# Mutations in a minibinder against eukaryotic translation initiation factor 2D

The binder covers a mixed nonpolar and charged surface on eukaryotic translation initiation factor 2D from Schizaphis graminum, in a sequence that may represent one domain of the protein. The starting design is a helical minibinder of 94 residues.

Target sequence: MHRTEISVLNTDTKKNLKKKINNIEMTVNNRSGNKKVTLVNNLELYGVDVLKFSKECQHGVAASTTINDIPNAQNRQVQIQGSQVPFVYKLLTDQYKIPAKFIRGHETYIKKQKK

Starting binder sequence: EEEEEEFDKEEYMEFLVHALAQSRNNEKLLRIVAEGHKEVIVEFFSLKDFEEFANKVRKVIEKRSSKEEARKALKILREIFKEIYEKIKEKESQ

Modelled complex:
């Protein structure tokens, strides 16, 4: 019940919890030829309204968006034309205040070494 | 340094409080957030953790909402939280 007991269990719990959590996932897929799409999963699990988010992406990168239903999933996927991971990551962290630790798929695109 | 990128139960709890509060005026989204984290909560929260979590959620929603908005959101959450509470209670009996 005290902090000390929690700290010991927290080491194992942190790793198990990270393994169990459904992160926001961003991926870039080839749709046809050289056309790319950006797929963003699990937004609604983090309290993101996908209708509003989709419009924000549409206006922010001037690209079409689609909201896809995912079989056997209760939350939806947002599809954005183009390779848009840097924009999506910034939107999620800056506007939606979602901590980076809950977002995956940006490490290769967003360059953590920018300084 | 690598441990700073790991998150613990308290950090997850505070984020969930935020996510539920942000969803307070959208019934469908509120249910998705609460239901979507149910298995993780049942697995990692004690009854005491959950009671603290639920109380924090209530307080933040009440602080950020009109009385009507808070009543509506908390009515939805009450049913889901009752199910989670019972599952944690059952798990701890095993």

The target surface includes helical Leu17, Lys20 and Glu44 to Tyr46, along with loops bearing Ile21, Gly47 to Asp49, Gln74 to Arg76, and Pro99, Lys101 and Phe102. The binder meets it with its N-terminal loop and first two helices.

All structures and binding outcomes here are computed rather than measured. Each variant is built on and compared with the working design, the best so far, which is initially the starting sequence.

## p.Gly36Pro

Binder Gly36, in helix 2, only grazes target Leu45. When p.Gly36Pro is introduced, predicted binding declines sharply, and the mutation is dropped. Proline makes similarly slight contact, but the pose shifts and binder Phe7 leaves target Lys18 and Ile21. Lacking a backbone amide hydrogen, proline probably distorts the helix.

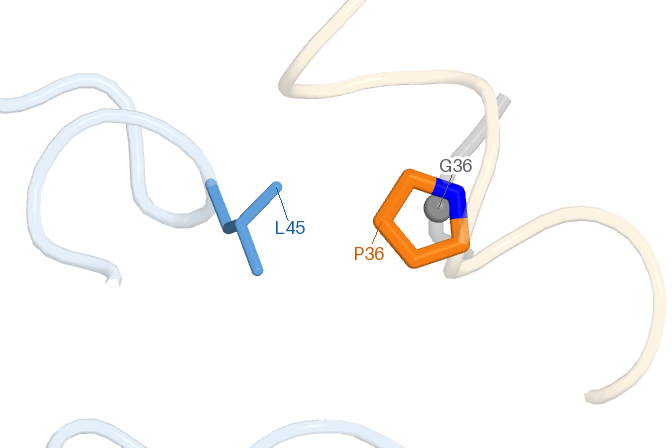
p.Gly36Pro beside target Leu45, with the old binder overlaid on the new pose, the old residue gray, the new orange and the target blue. Here and below, any dashes link polar atoms that lie close in one sampled model; the text goes by what most predictions agree on, which may be fewer bonds.

## p.Phe44Ser

Binder Phe44, in helix 2, rests against target Thr13, Asn16, Leu17 and Lys20. The p.Phe44Ser variant is predicted to bind about as tightly as the working design and is not kept. Serine retains only Leu17, while binder Glu43 also reaches that residue and binder Ile32 gains target Leu45. These gains may offset the missing ring.

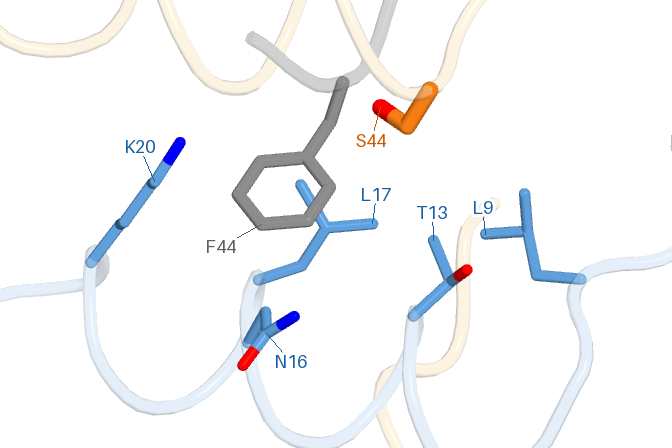
p.Phe44Ser with target Thr13, Asn16, Leu17 and Lys20.

## p.Ala19Tyr + p.Val40Met

Binder Ala19, in helix 1, touches target Tyr46, and binder Val40, in helix 2, touches target Lys20. With both mutations, the modelled complex seems more loosely bound, so the pair is rejected. Tyr19 still meets Tyr46 and Met40 adds target Ile21, but binder Phe15 loses Tyr46 and binder Phe44 loses Lys20. The larger residues may displace their neighbors, though neither can be singled out.

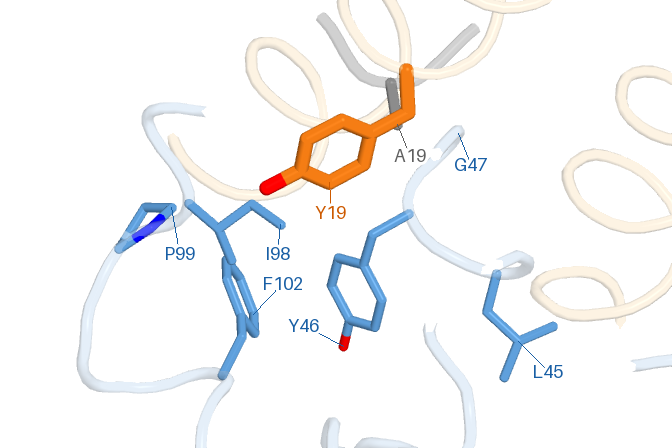
p.Ala19Tyr with target Leu45, Tyr46, Gly47 and Phe102.

## p.Ala19Leu + p.His37Arg

Binder Ala19 lies against target Tyr46, while binder His37, in helix 2, hydrogen-bonds to the backbone of target Leu45. With these mutations in place, the binder matches the working design in predicted binding, and neither is adopted. Leu19 keeps Tyr46, and Arg37 both preserves the hydrogen bond and leans on Leu45. Binder Phe7 loses target Lys18, Ile21 and Phe102. Arginine, another hydrogen-bond donor, appears able to stand in for histidine.

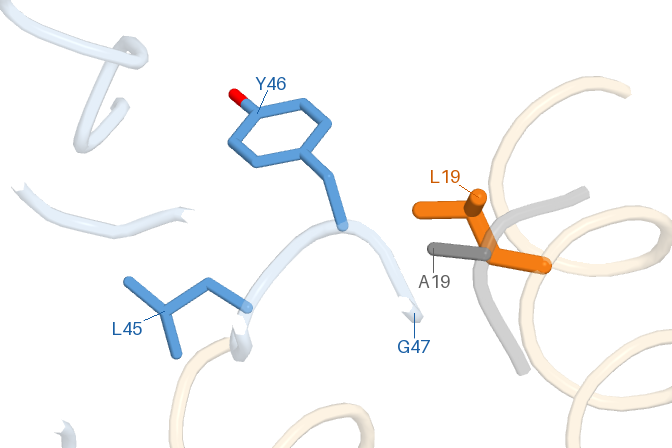
p.Ala19Leu with target Leu45, Tyr46 and Gly47.

## p.Tyr12Met + p.Lys28Arg

Binder Tyr12, in helix 1, contacts target Ile21, and binder Lys28, in helix 2, sits near the like charge of target Arg76. Bearing both mutations, the binder is predicted to bind more strongly and becomes the working design.

Met12 contacts target Phe102 instead of Ile21. Arg28 remains near Arg76, now lying against it, and forms a salt bridge with target Glu44 and a hydrogen bond to the backbone of target Gln74. Binder Ile32 gains target Leu45 and Asn75, although binder Phe7 loses contacts. Arginine's broad guanidinium group can serve several acceptors at once, which may help, but either mutation could account for the gain.

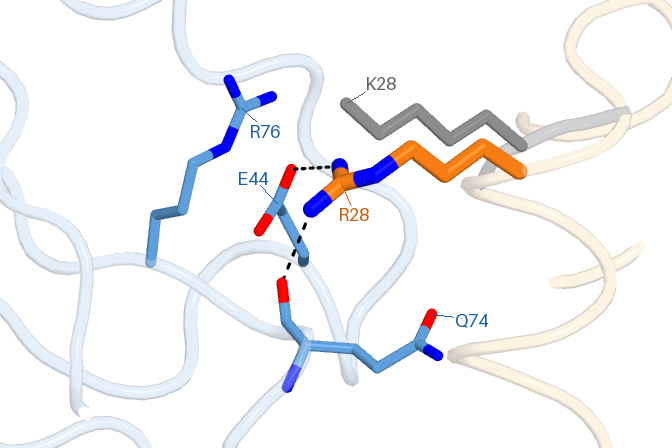
p.Lys28Arg with target Glu44, Gln74 and Arg76.

## p.Met12Tyr + p.His37Phe

Binder Met12 touches target Phe102, and binder His37 contacts target Tyr46 as well as bonding to the Leu45 backbone. When this pair is introduced, predicted binding falls steeply, and both are discarded. Tyr12 reaches target Ile21 and Phe102, while Phe37 keeps Tyr46 but cannot form the hydrogen bond. Leaving that backbone group without its partner is a plausible cost, although the return to tyrosine may also contribute.

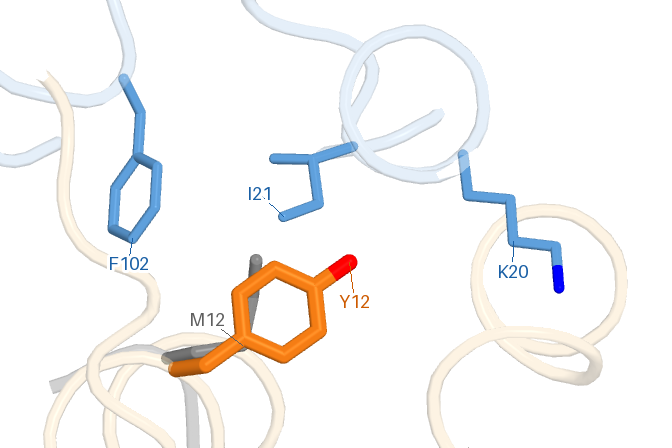
p.Met12Tyr with target Lys20, Ile21 and Phe102.

## p.Phe15Met

Binder Phe15, in helix 1, sits against target Tyr46, Ile98 and Pro99. The p.Phe15Met variant is predicted to bind more tightly and becomes the working design, now carrying Met12, Met15 and Arg28. Met15 contacts target Tyr46 and Phe102. Binder Glu11 moves from target Pro99 to Phe102, and binder Phe7 regains target Ile21. A flexible, sulfur-containing chain probably fits between the target's aromatic residues better than a rigid ring.

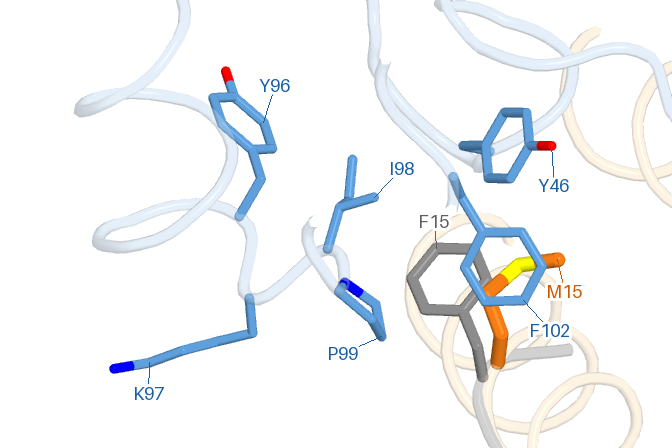
p.Phe15Met with target Tyr46, Ile98, Pro99 and Phe102.

## p.Ser23Tyr

Binder Ser23, in helix 1, lightly brushes target Gly47. With p.Ser23Tyr, the modelled complex seems far more loosely bound, and serine stays. Tyrosine presses on Gly47 and hydrogen-bonds to the backbone of Gly47 and Val48, but binder Arg28 loses its bonds to target Glu44 and Gln74. The bulky ring likely disrupts an arrangement worth more than the bonds it adds.

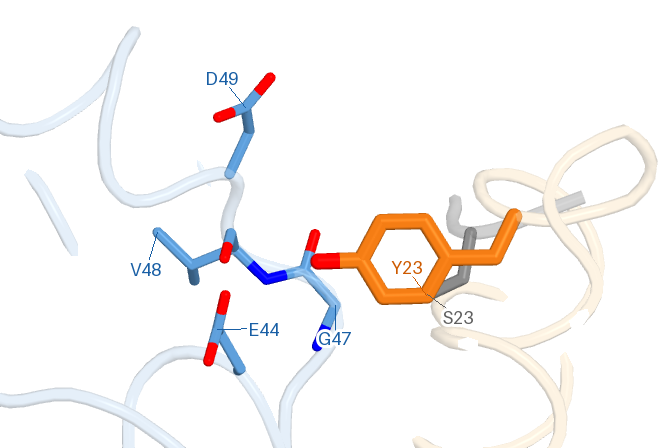
p.Ser23Tyr with target Glu44, Gly47, Val48 and Asp49.

## p.Glu2Asp

Binder Glu2, in the N-terminal loop, has no lasting contact with the target. With p.Glu2Asp in place, predicted binding is comparable to that of the working design, which is retained. Aspartate also stays unengaged, so shortening this acid presumably matters little. A salt bridge appears between binder Glu6 and target Lys18, while binder Glu11 loses target Phe102.

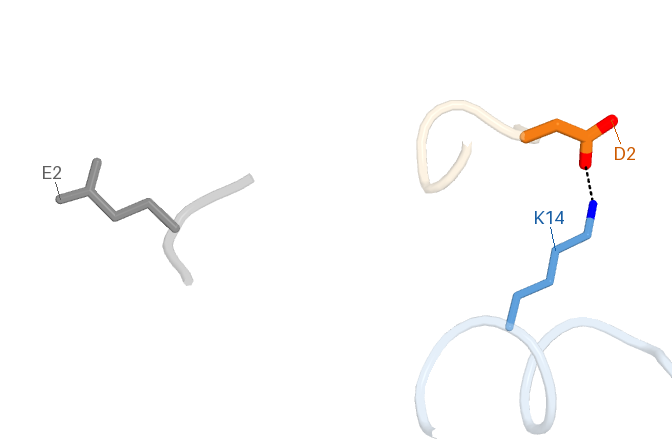
p.Glu2Asp near target Lys14, with the old binder overlaid on the new pose.

## p.Glu39Ile

Binder Glu39 belongs to helix 2 but does not consistently touch the target. Bearing p.Glu39Ile, the binder has essentially unchanged predicted strength, and the mutation is set aside. Isoleucine finds no partner either, and its nonpolar surface apparently adds nothing without one.

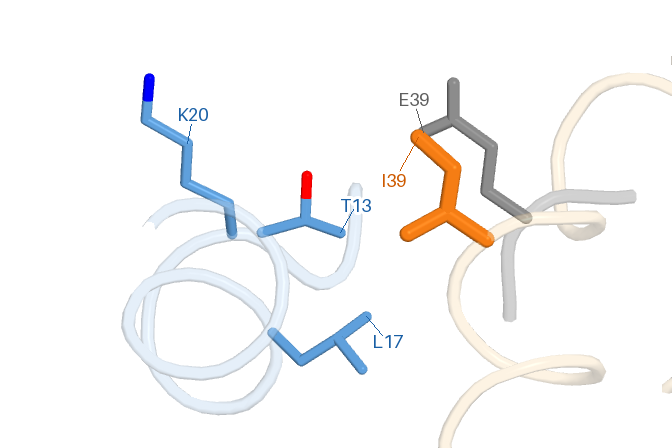
p.Glu39Ile with target Thr13, Leu17 and Lys20.

## p.Ser93Ala

Binder Ser93, in helix 4, lies away from the interface. When p.Ser93Ala is introduced, predicted binding holds steady, and the working design stands. Alanine is likewise out of reach of the target, which probably explains the result. A new contact between binder Glu11 and target Pro99 brings no evident benefit.

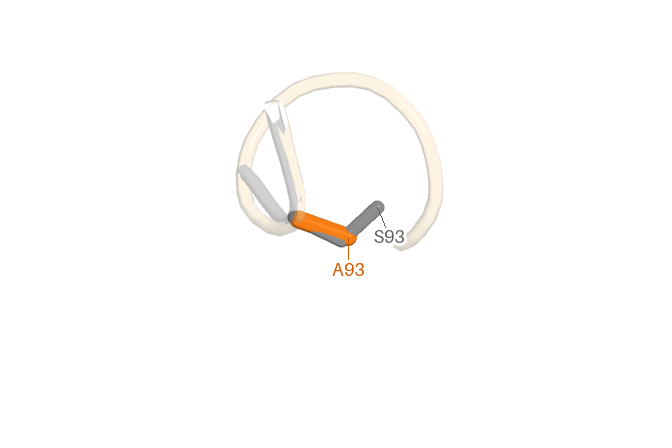
p.Ser93Ala, with the old binder overlaid on the new pose and no target residue near enough to draw.

## p.Glu43Gln + p.Glu92Leu

Binder Glu43, in helix 2, forms a salt bridge with target Lys20, whereas binder Glu92, in helix 4, has no regular partner on the target. This variant is predicted to bind about as tightly as the working design and is not kept. Neither new residue holds a contact. The lost salt bridge seems to contribute little, perhaps because water competes for its charges.

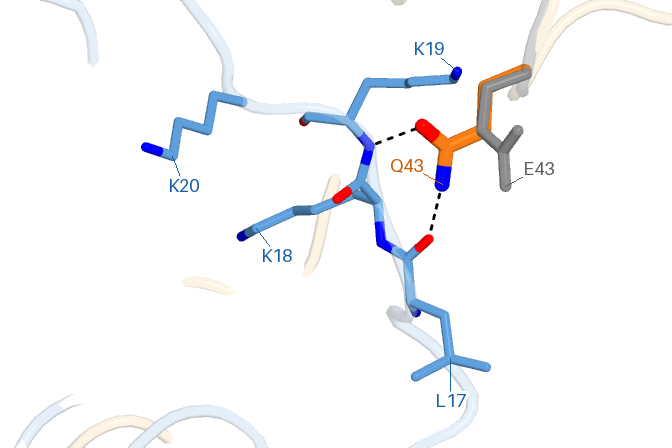
p.Glu43Gln with target Leu17, Lys18, Lys19 and Lys20.

## p.Leu16Met + p.Ser93Ala

Neither binder Leu16, in helix 1, nor binder Ser93 maintains contact with the target. With both mutations, the modelled complex seems just as tightly bound, and neither is carried forward. The new residues remain off the interface, where such conservative changes may be easily absorbed. Binder Glu11 and Ile32 lose target Phe102 and Leu45, respectively, without apparent cost.

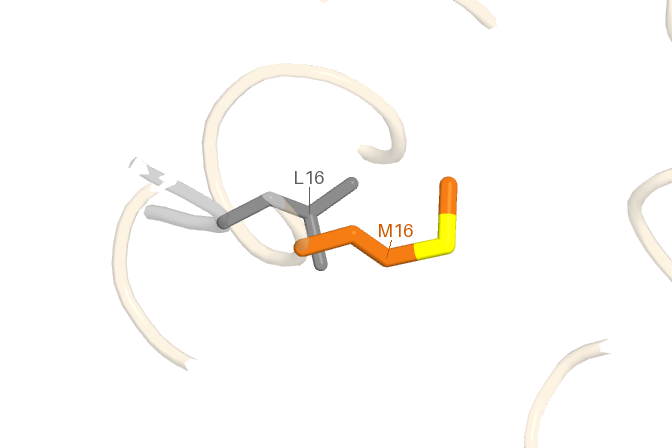
p.Leu16Met, with no target residue near enough to draw.

## p.Glu14Arg + p.Glu43Gln

Binder Glu14, in helix 1, makes no persistent target contact, and binder Glu43 pairs with target Lys20. With these mutations in place, the binder equals the working design in predicted binding and does not replace it. Arg14 gains no partner, and Gln43 merely skims target Lys19. The salt bridge again looks dispensable.

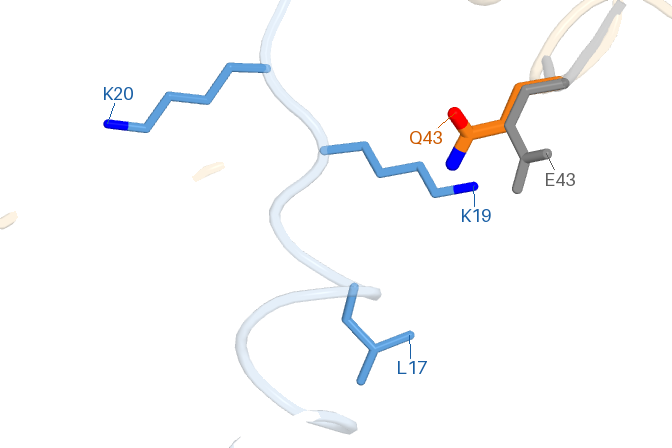
p.Glu43Gln with target Leu17, Lys19 and Lys20.

## p.Gly36Pro

In the current working design, binder Gly36 has faint contact with target Asn22 and Leu45. Bearing p.Gly36Pro, the binder is predicted to bind much more weakly, and glycine stays. Proline now rests on Leu45, but binder His37 loses its hydrogen bond to that residue, and binder Glu11 and Met12 lose target Phe102. Losses in both backgrounds suggest that this helix cannot accommodate proline's constrained backbone.

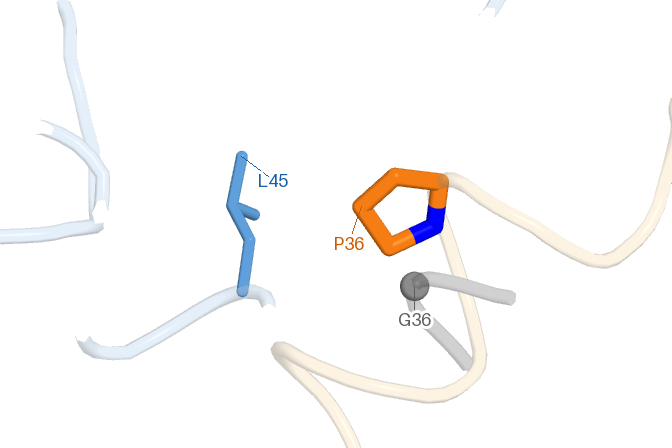
p.Gly36Pro beside target Leu45.

## p.Leu29Arg

Binder Leu29, in helix 2, nestles against target Glu44, Gly47, Val48 and Asp49. When p.Leu29Arg is introduced, predicted binding drops sharply, and the variant is rejected. It yields no reliable pose, so its contacts cannot be assigned. Despite the nearby acids, the site may need a compact nonpolar group and lack room for a long, charged one.

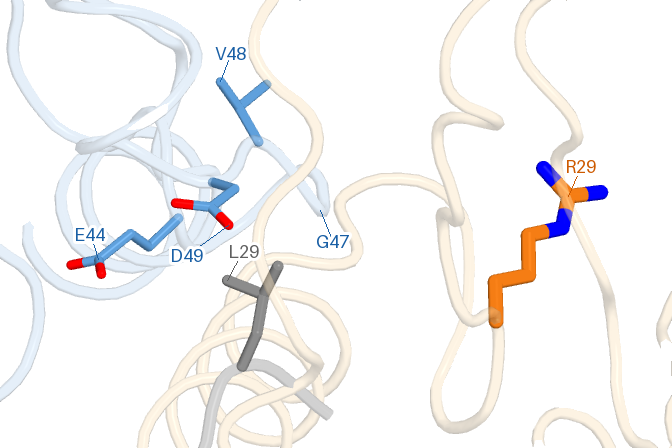
p.Leu29Arg overlaid on the earlier design's pose, with target Glu44, Gly47, Val48 and Asp49.

## p.Gln22Glu

Binder Gln22, in helix 1, just reaches target Gly47 and Tyr96. The p.Gln22Glu variant is predicted to bind about as tightly as the working design and is not adopted. Glutamate keeps only the marginal Gly47 contact, while binder Phe7 gains target Leu17 and binder Glu11 loses target Phe102. Its similarity in shape to glutamine may explain the tolerance.

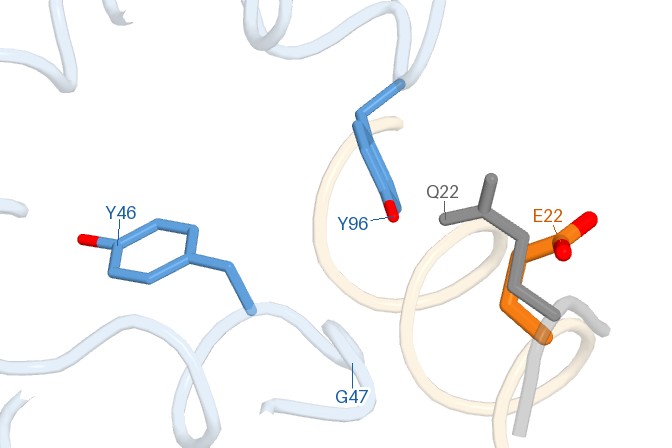
p.Gln22Glu with target Tyr46, Gly47 and Tyr96.

## p.Gln22His

Binder Gln22 again starts with only glancing contact at target Gly47 and Tyr96. With p.Gln22His, the modelled complex seems more loosely bound, so glutamine remains. Histidine grazes the same residues and target Gln95. Binder Glu11 and Met15 gain target Pro99, and Glu11 loses Phe102, as it also does in neutral variants. These contacts do not clearly explain the decline.

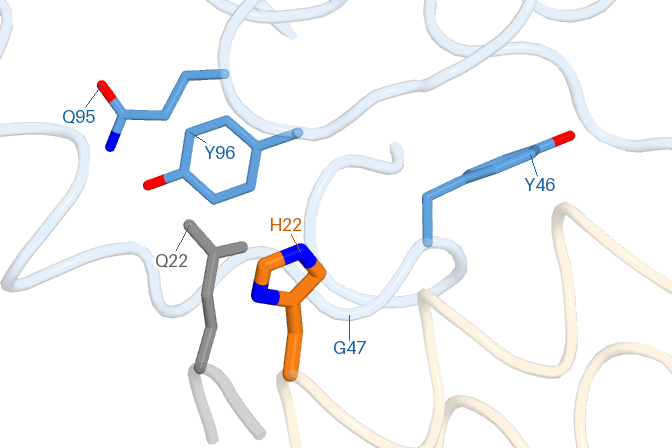
p.Gln22His with target Tyr46, Gly47, Gln95 and Tyr96.

## p.Leu29Val + p.Val40Phe

Binder Leu29 covers target Glu44 and Gly47 to Asp49, while binder Val40 now scarcely meets target Lys20 and Ile21. With both mutations in place, the binder matches the working design in predicted binding, and the pair is not kept. Val29 retains only Glu44 and Gly47, whereas Phe40 settles against Lys20 and Ile21. Binder Gln22 and Ser23 also close on Gly47, and Gln22 bonds to the target Tyr46 backbone. Gains and losses may cancel.

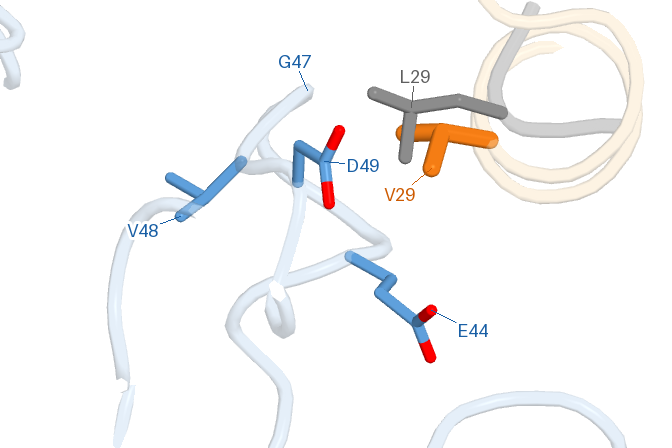
p.Leu29Val with target Glu44, Gly47, Val48 and Asp49.

## The resulting design

The best design overall carries p.Tyr12Met + p.Phe15Met + p.Lys28Arg. It is predicted to bind better than the starting design, with a confidently modelled interface.

Final binder sequence: EEEEEEFDKEEMMEMLVHALAQSRNNERLLRIVAEGHKEVIVEFFSLKDFEEFANKVRKVIEKRSSKEEARKALKILREIFKEIYEKIKEKESQ

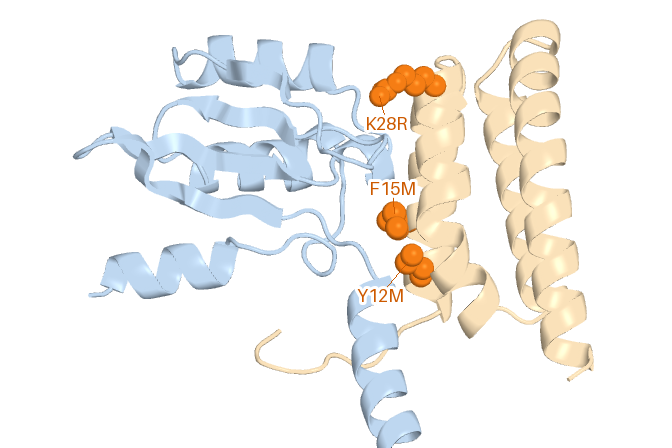
The final complex, with the target pale blue, the binder pale orange and the side chains that differ from the start as orange spheres.

## What the predictions favor on this target

The predictions favor flexible nonpolar side chains against target Tyr46 and Phe102. The evidence is clearest for methionine at binder position 15. Methionine at 12 and arginine at 28 are supported as a pair, with the arginine linking target Glu44 to the Gln74 backbone.

Along binder helix 2, the predictions favor a compact nonpolar residue at 29 over the target's Gly47 to Asp49 loop, and a hydrogen-bond donor at 37 for the target Leu45 backbone. Binder Ile32 adds nonpolar contact and Glu11 pairs with target Lys101, though neither is tested by mutation. The binder's Glu43 salt bridge and Phe44 ring appear replaceable, and changes away from the interface offer no predicted gain.

The mutations to avoid are proline at binder position 36, arginine at 29, tyrosine at 23 and, less severely, histidine at 22. Tyr19 with Met40 and Tyr12 with Phe37 are also disfavored as pairs. Added contacts are not enough on this surface, and the predictions favor side chains that fit while preserving the bonds to target Glu44, Leu45 and Gln74.